Side-chain replacements in a minibinder against a DUF6428 family protein

The starting design is a helical minibinder of 92 residues, and its target is a DUF6428 family protein from Rhodobacterales. All structures and binding outcomes described here come from computation, not measurement.

Target sequence: MTDRPATLDAFLTTLRSADPNLPTRFRTPGGDLGAGFHITELKHADIESIDCGGRRSRFREAVVQVLDGRGPRAMPAGKMAAILARSLTEIPGLGDAPFAVECAPANRGLTRYRADVPRIEDGHLVIALSPEHAVCKPMADRAGCAPKTPCCA

Starting design: MSEEDKKDIEELKKELEEMVKKGEITKSEANTLIAYAIALLNPELWDDDYEEDRPIVEAFMKAVSGLSESLRKKAEKYKKHFDEVIAKRKKQ

Predicted structure:
Amino acid sequence: MTDRPATLDAFLTTLRSADPNLPTRFRTPGGDLGAGFHITELKHADIESIDCGGRRSRFREAVVQVLDGRGPRAMPAGKMAAILARSLTEIPGLGDAPFAVECAPANRGLTRYRADVPRIEDGHLVIALSPEHAVCKPMADRAGCAPKTPCCA
Amino acid sequence: MSEEDKKDIEELKKELEEMVKKGEITKSEANTLIAYAIALLNPELWDDDYEEDRPIVEAFMKAVSGLSESLRKKAEKYKKHFDEVIAKRKKQ
Repeated sequence: MTDRPATLDAFLTTLRSADPNLPTRFRTPGGDLGAGFHITELKHADIESIDCGGRRSRFREAVVQVLDGRGPRAMPAGKMAAILARSLTEIPGLGDAPFAVECAPANRGLTRYRADVPRIEDGHLVIALSPEHAVCKPMADRAGCAPKTPCCA
Repeated sequence: MSEEDKKDIEELKKELEEMVKKGEITKSEANTLIAYAIALLNPELWDDDYEEDRPIVEAFMKAVSGLSESLRKKAEKYKKHFDEVIAKRKKQ
């Protein structure tokens, strides 16, 4: 549970190492997505930020949007891996970005989650999703990086 | 996958690892090529309506087109098997 993939490349490695025939399942704190889910979009965002102390940063992140749906058979792991591979091929740098999975049961209130390393449970490859932790980058780099930041100093 | 397919994938992985060490491709590129190959060797994983999934096959063939002759031959073999299975499904 502590070995979470930091990038889409790492996630793809774990996914393609599983039995390609295993049906996949996304598990949110609010419940599992149904078997008819679809990976609808991969986004590569170039983000320029300014924190509460005025420190600027620029970074990239990826979002894998998954919409819940109805259907009798969940996407097999091998197909999910190929879908991701195509997106990584088409968007340079996407694979090296930190990423979130954006979804919600019944598509009510899409939320961004971190994905755990997939695990086999009862004949499924389960991708457990946990809340995305906010990290104040100036706090992670506190040693004098932001001269006046009450929340980041 | 058959035992022959598993052996092919392990050979593919080794060849790609060497190319990454030489700087000929990136680790990300090698990772995607492995994922494509596994998918093509398992055509039963795909929906009956292949047309929505065809761009994935095309992306793989494009990605290998400038690489070694060994990789191209493997990709052509995988694609031929995939196409034969899909064609049988569409005869209905």

The binder lays its second helix across two helical stretches of the target, one running from Asp9 to Arg16 and the other from Gly78 to Thr89. The following loop reaches the target's Pro20, Asn21 and Pro76, and the third helix rests against its Ala82, Ile83 and Arg86. The binder's Asp47 and Asp53 form salt bridges with the target's Lys79. Every replacement below is made in the binder, on the running best, which at first is the starting design.

1. Glu44→Asp shortens a loop residue that has no steady contact with the target. Evaluated for binding, the mutant is predicted to be strongly unfavorable. Asp44 also lacks a steady contact, while the binder's Ala59 now packs against the target's Arg86. These contacts do not explain the loss.

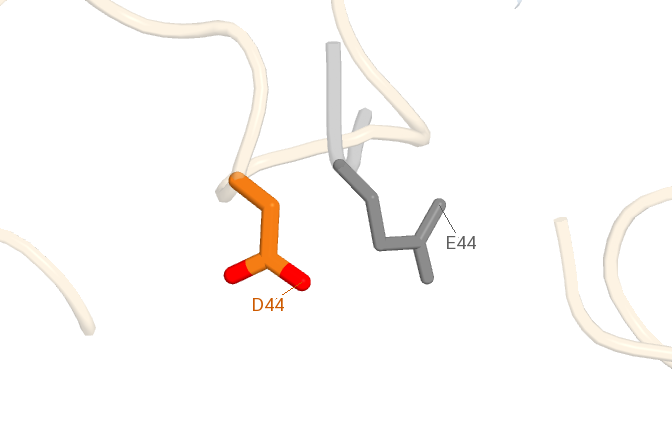
Glu44→Asp, with the old side chain gray and the new one orange; target residues, blue in the close-ups, are too distant to appear here. These views use one predicted model apiece and draw its polar contacts as dashes; some don't hold up in repeat predictions, and the text doesn't count them.

2. Ile38→Asp alters a second-helix residue that rests on the target's Pro20. After this replacement, the binder is expected to show a large loss in affinity. No reliable pose emerges. A carboxylate is probably a poor partner for the nonpolar proline ring, since it is costly to strip of water.

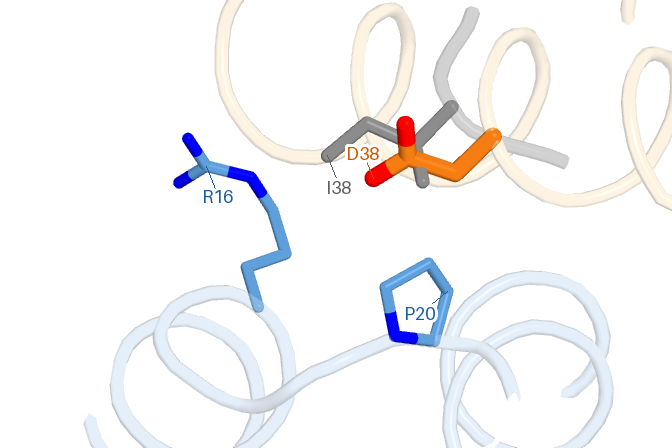
Ile38→Asp, with the target's Arg16 and Pro20.

3. Ala35→Leu and Leu45→Ala come together. In the second helix, Ala35 lies against the target's Arg16 and Ala81; in the loop, Leu45 covers its Pro20, Asn21, Pro76 and Gly78. Carrying both, the modelled complex appears far less stable than the running best. The pose is uncertain. Crowding at 35, lost packing at 45, or both could be responsible.

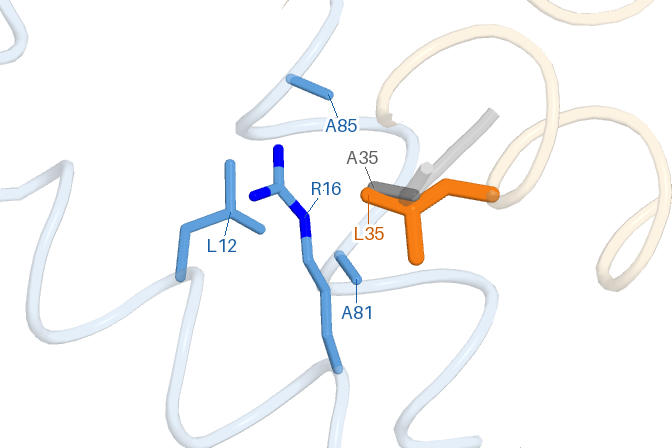
Ala35→Leu, with the target's Leu12, Arg16, Ala81 and Ala85.

4. Lys13→Arg changes a first-helix residue whose positive charge lies near the target's Arg16. Against the target, this mutant gives a large predicted loss in affinity. The like charges remain close, and the binder's Ile56 loses its packing on the target's Arg86. So large an effect has no clear explanation in the contacts.

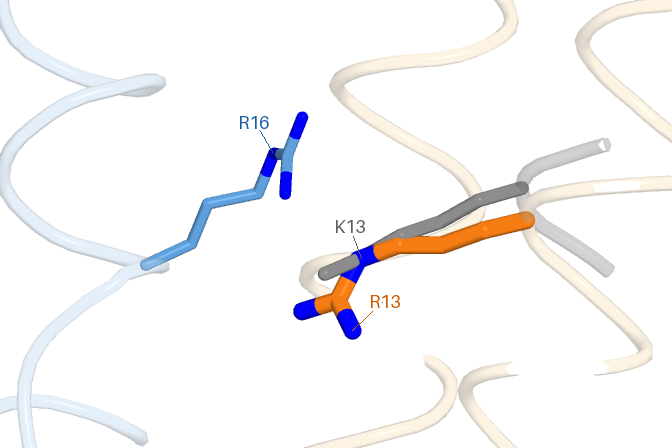
Lys13→Arg, with the target's Arg16.

5. Ile34→Phe is paired with Asn42→Val. Ile34, in the second helix, leans on the target's Arg16, while Asn42, in the loop, only grazes its Pro20 and Asn21. The computed verdict on binding is strongly unfavorable. The mutant cannot be placed with confidence, and the effects of the added ring and the lost amide cannot be separated.

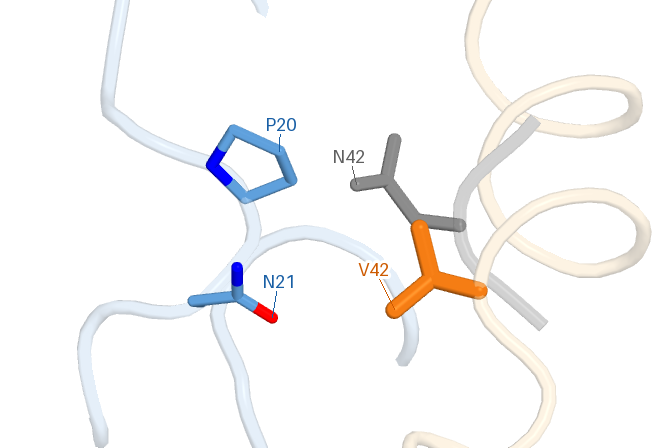
Asn42→Val, with the target's Pro20 and Asn21.

6. Ile34→Ala, made alone, trims the same side chain beside the target's Arg16. After this replacement, the binder is predicted to lose much affinity relative to the running best. There is no dependable pose, so the cause remains open.

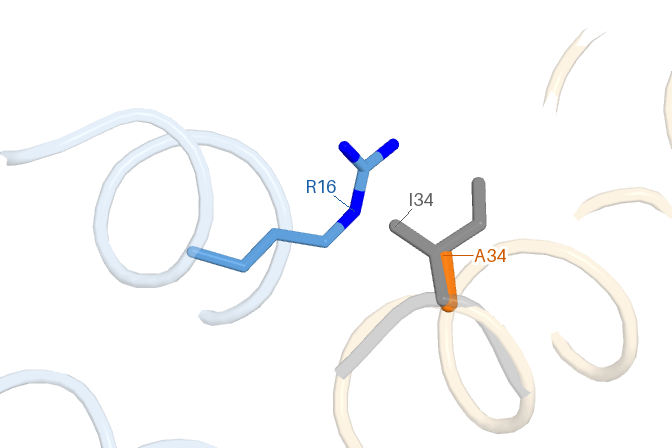
Ile34→Ala beside the target's Arg16, with the mutant laid onto the earlier design's pose.

7. Ala59→Lys lengthens a third-helix residue that just brushes the target's Arg86. Carrying it, the complex appears much less stable in the model. Lys59 forms a salt bridge with the target's Glu90, but the binder's Thr32, Ala35 and Trp46 lose their packing on the target's Leu88, Arg16 and Lys79, respectively. An ion pair at the rim may be worth less than the fit it disturbs.

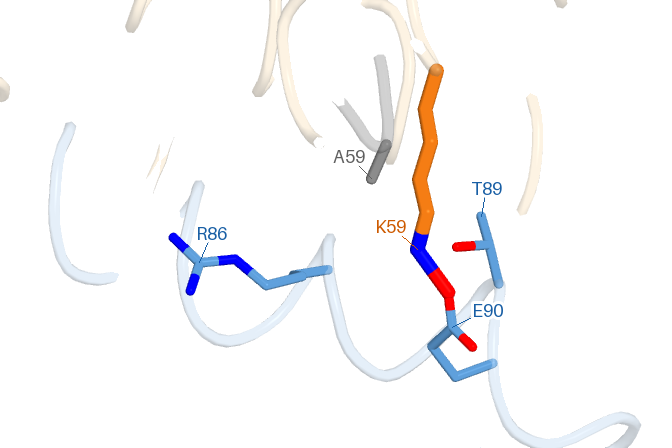
Ala59→Lys, with the target's Arg86, Thr89 and Glu90.

8. Tyr36→Asp replaces a second-helix residue that packs against the target's Ala85 and Arg86 and hydrogen-bonds to their backbone and to Thr89. The prediction for this mutant is a large loss in affinity. No convincing pose is found. A short, charged side chain probably cannot cover the nonpolar surface under the ring.

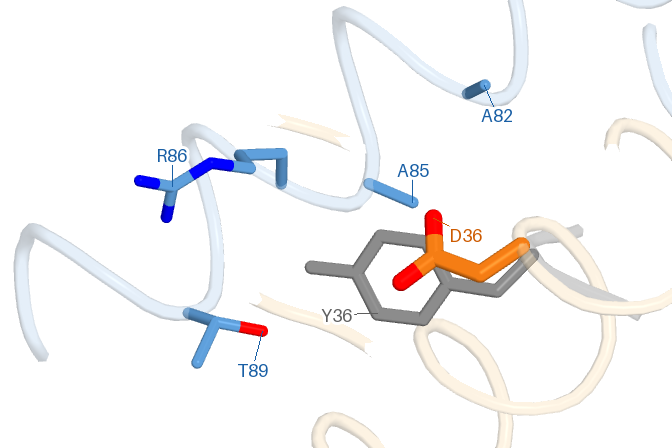
Tyr36→Asp, with the target's Ala82, Ala85, Arg86 and Thr89.

9. Ile56→Leu moves a side-chain branch in the third helix, where Ile56 sits on the target's Ala82, Ile83 and Arg86. The predicted effect on binding is strongly unfavorable. Leu56 keeps the same partners, although the binder's Ala35 loses its packing on the target's Arg16. Exact shape may matter here, but the contacts say little about why.

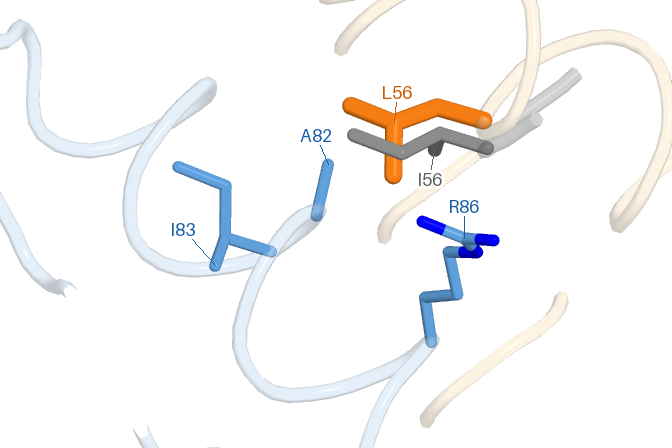
Ile56→Leu, with the target's Ala82, Ile83 and Arg86.

10. Tyr36→Gln comes with Pro55→Leu. Tyr36 engages the target's Ala85, Arg86 and Thr89, whereas Pro55, in the third helix, scarcely reaches Arg86. After both replacements, the binder is expected to show far lower affinity. Gln36 retains only packing on Ala85, and Leu55 packs on Arg86. The binder's Glu52 gains packing on the target's Lys79 and Ile83 and a salt bridge to Arg86, but Trp46 leaves the target's Lys79 and Ala82, and Ile56 its Ile83. Reduced nonpolar cover is a plausible cause, though neither replacement is isolated.

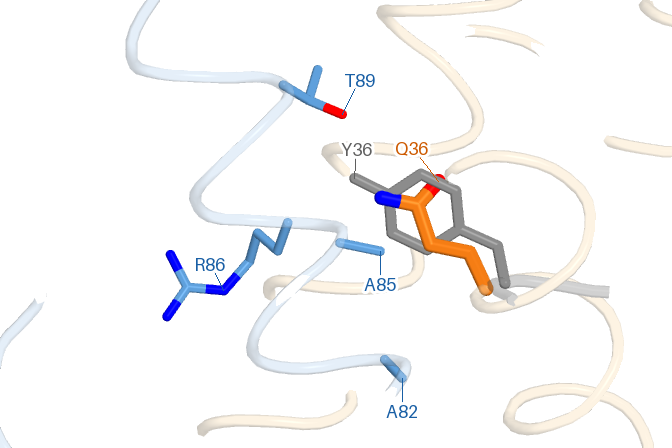
Tyr36→Gln, with the target's Ala82, Ala85, Arg86 and Thr89.

11. Ala39→Phe enlarges a second-helix residue in faint contact with the target's Gly78 and Ala82. Carrying it, the modelled complex appears more stable than the running best. Phe39 packs on the target's Lys79 and Ala82, displacing the binder's Trp46 as their partner. The binder's Ala59 gains packing on the target's Arg86, while Ala35 loses that on Arg16. The ring probably fills space that alanine leaves open, against a methyl group and the hydrocarbon stem of lysine. This mutant becomes the running best.

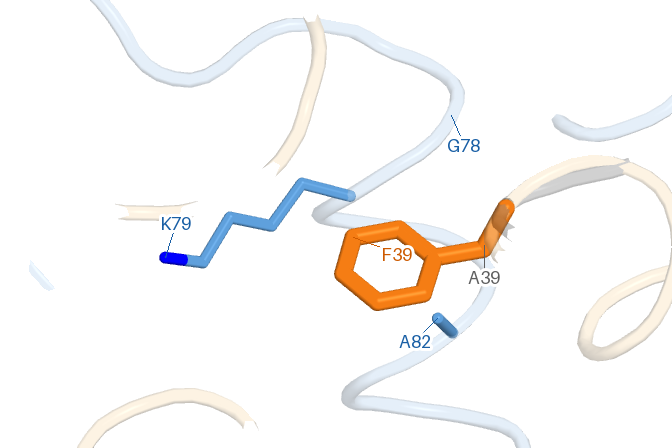
Ala39→Phe, with the target's Gly78, Lys79 and Ala82.

12. Ile34→Gly removes the side chain that leans on the target's Arg16. Against the target, the mutant shows essentially no change in predicted affinity. Gly34 hardly meets Arg16, but the binder's Asn31 gains a backbone hydrogen bond to it, and the binder's Lys13 is no longer close to its charge. These shifts may offset the lost packing. Why glycine is tolerated when alanine was not is unclear, though Phe39 is now present. Ile34 is retained.

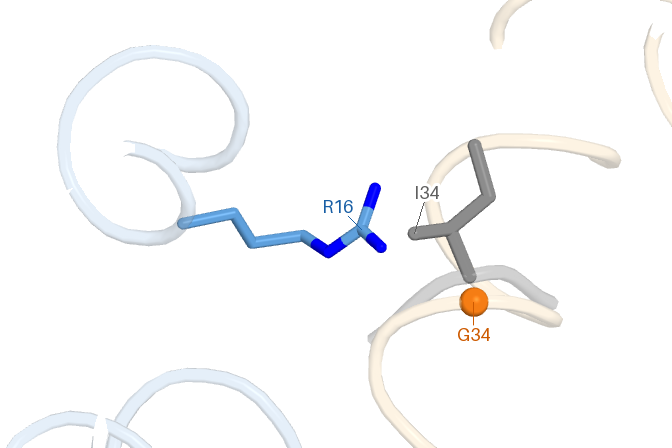
Ile34→Gly, with the target's Arg16.

13. Asn31→Phe replaces a second-helix amide that hydrogen-bonds to the target's Thr13, Arg16 and Asp9 backbone and packs against Leu12 and Arg16. The computed call on binding is strongly unfavorable. Phe31 merely rests on the target's Thr13. The ring cannot reproduce the hydrogen bonds, which probably leaves polar groups poorly satisfied.

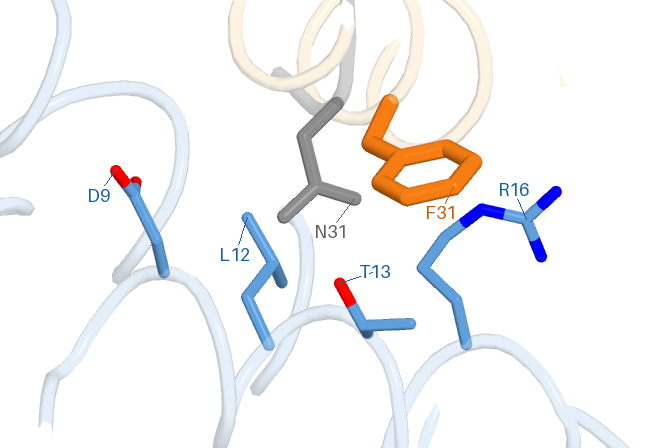
Asn31→Phe, with the target's Asp9, Leu12, Thr13 and Arg16.

14. Ile9→Leu is combined with Pro55→Ala. The binder's Ile9, in the first helix, has no steady target contact, while Pro55 now packs on the target's Arg86. After these replacements, the binder is predicted to gain affinity over the running best. Leu9 likewise makes no steady contact, and Ala55 stays on Arg86. The binder's Ile38 adds packing on the target's Arg16, and Glu52 packs and forms a salt bridge with its Lys79. Alanine suits a helix better than proline and may help Glu52 settle, but the credit belongs to the pair. Both are carried forward.

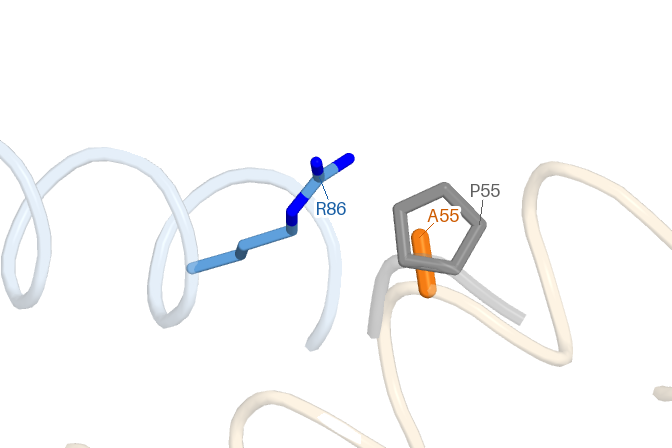
Pro55→Ala, with the target's Arg86.

15. Ala55→Gln extends the residue lying on the target's Arg86. Carrying it, the complex appears about as stable in the model as the running best. Gln55 keeps the packing and adds a hydrogen bond to Arg86, which may only replace a bond to water. Ala55 stays.

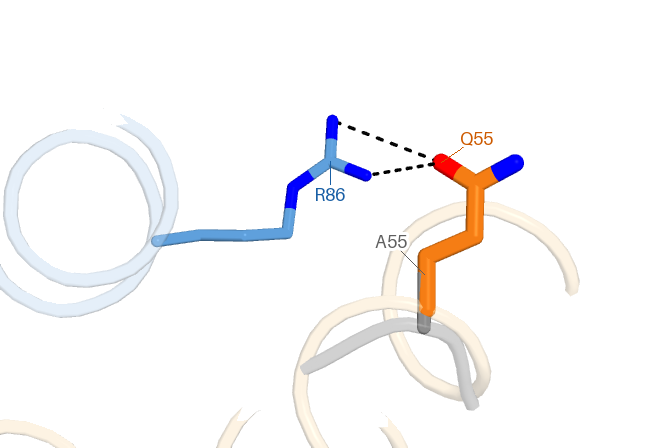
Ala55→Gln, with the target's Arg86.

16. Glu44→Arg reverses the charge of a loop residue that now skims the target's Asn21. The mutant's predicted affinity is about unchanged. Arg44 touches Asn21 just as lightly. A negative charge thus seems unnecessary here, and the earlier loss with aspartate remains unexplained. Glu44 is kept.

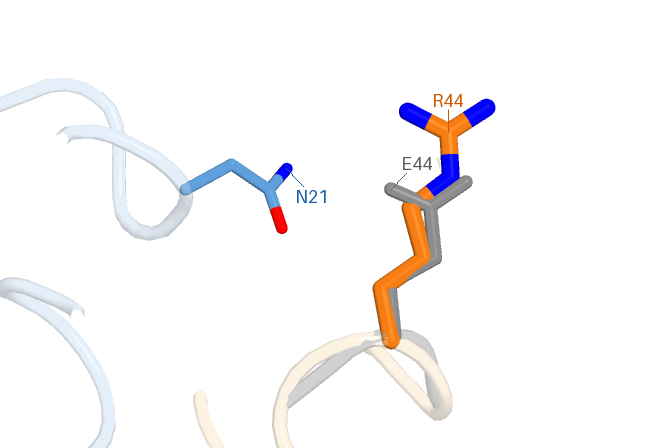
Glu44→Arg, with the target's Asn21.

17. Thr32→Asp and Tyr36→Leu both fall in the second helix. Thr32 packs on the target's Ala85 and Leu88, and Tyr36 packs on Ala85 and Arg86, hydrogen-bonding to their backbone and to Thr89. The pair's predicted effect on binding is neutral. Asp32 lies against the target's Leu88 and Thr89, near the like charge of Asp9, while Leu36 covers Ala82, Ala85 and Arg86 without hydrogen bonds. The binder's Asn31 loses its hold on the target's Asp9 backbone and Leu12, and Ile38 its packing on Arg16. Nonpolar cover at 36 may matter more than the hydroxyl, although the replacements could offset each other. Neither is adopted.

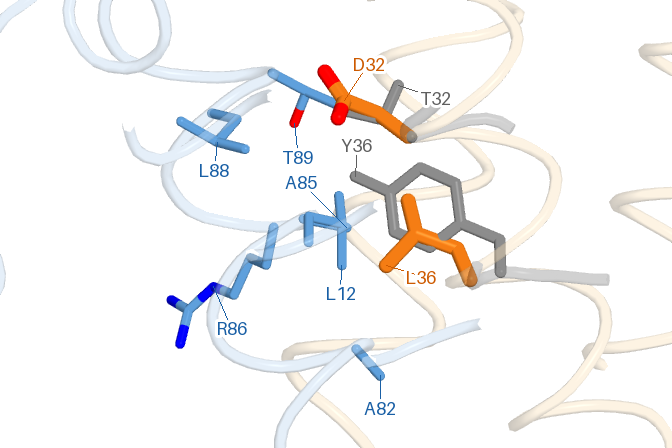
Tyr36→Leu and Thr32→Asp, with the target's Leu12, Ala82, Ala85, Arg86, Leu88 and Thr89.

18. Ile38→Ala accompanies Asn42→Tyr. Ile38 packs on the target's Arg16 and Pro20, and Asn42 lightly touches its Pro20 and Asn21. After these replacements, the binder is expected to show a large loss in affinity. Ala38 has no steady contact, and Tyr42 only grazes Pro20. Lost packing at 38 would agree with the aspartate result, but Tyr42 may contribute.

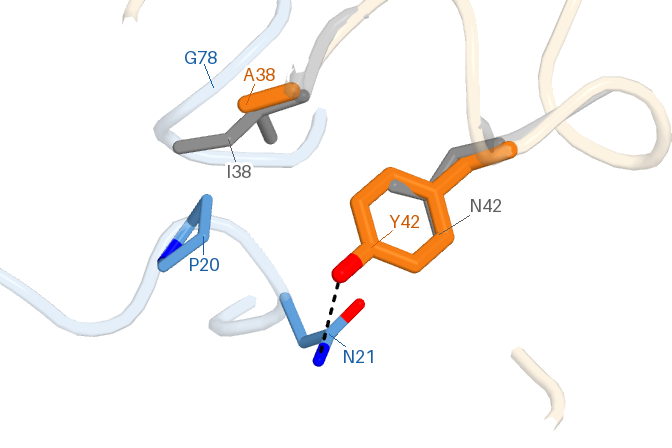
Ile38→Ala and Asn42→Tyr near the target's Pro20, Asn21 and Gly78, with the old binder laid onto the new pose.

The best design overall is mutant 14, which carries Ile9→Leu, Ala39→Phe and Pro55→Ala. It is predicted to bind far better than the starting design, and its interface is modelled with confidence.

Final design: MSEEDKKDLEELKKELEEMVKKGEITKSEANTLIAYAIFLLNPELWDDDYEEDRAIVEAFMKAVSGLSESLRKKAEKYKKHFDEVIAKRKKQ

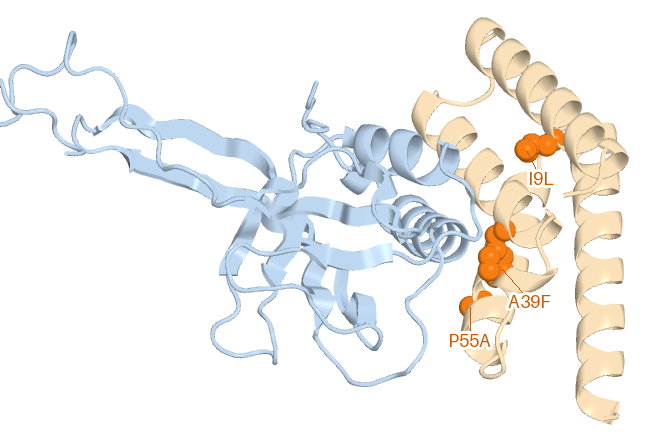
The final complex, with the target pale blue, the binder pale orange and the side chains that differ from the start as orange spheres.

The predictions favor a binder whose second helix combines a polar anchor with nonpolar cover. The anchor is a small amide at 31, hydrogen-bonded to the target's Asp9 backbone, Thr13 and Arg16. Cover comes from isoleucine at 38 on the target's Pro20, an aromatic ring at 39 on its Lys79 and Ala82, and tyrosine, or possibly leucine, at 36 over its Ala85 and Arg86. Beyond this helix, isoleucine is preferred to leucine at 56, and alanine or glutamine serves at 55. The best design also keeps Ala35 and Leu45, changed only together, and surrounds the target's Lys79 with acidic residues at 47, 52 and 53, which are not themselves tested.

The predictions disfavor aspartate at 36 or 38, a ring at 31 and lysine at 59. They also caution against seemingly mild exchanges, such as arginine at 13 or aspartate at 44, and give no simple size rule at 34. On this target, an added salt bridge or hydrogen bond at the rim appears less useful than close nonpolar packing.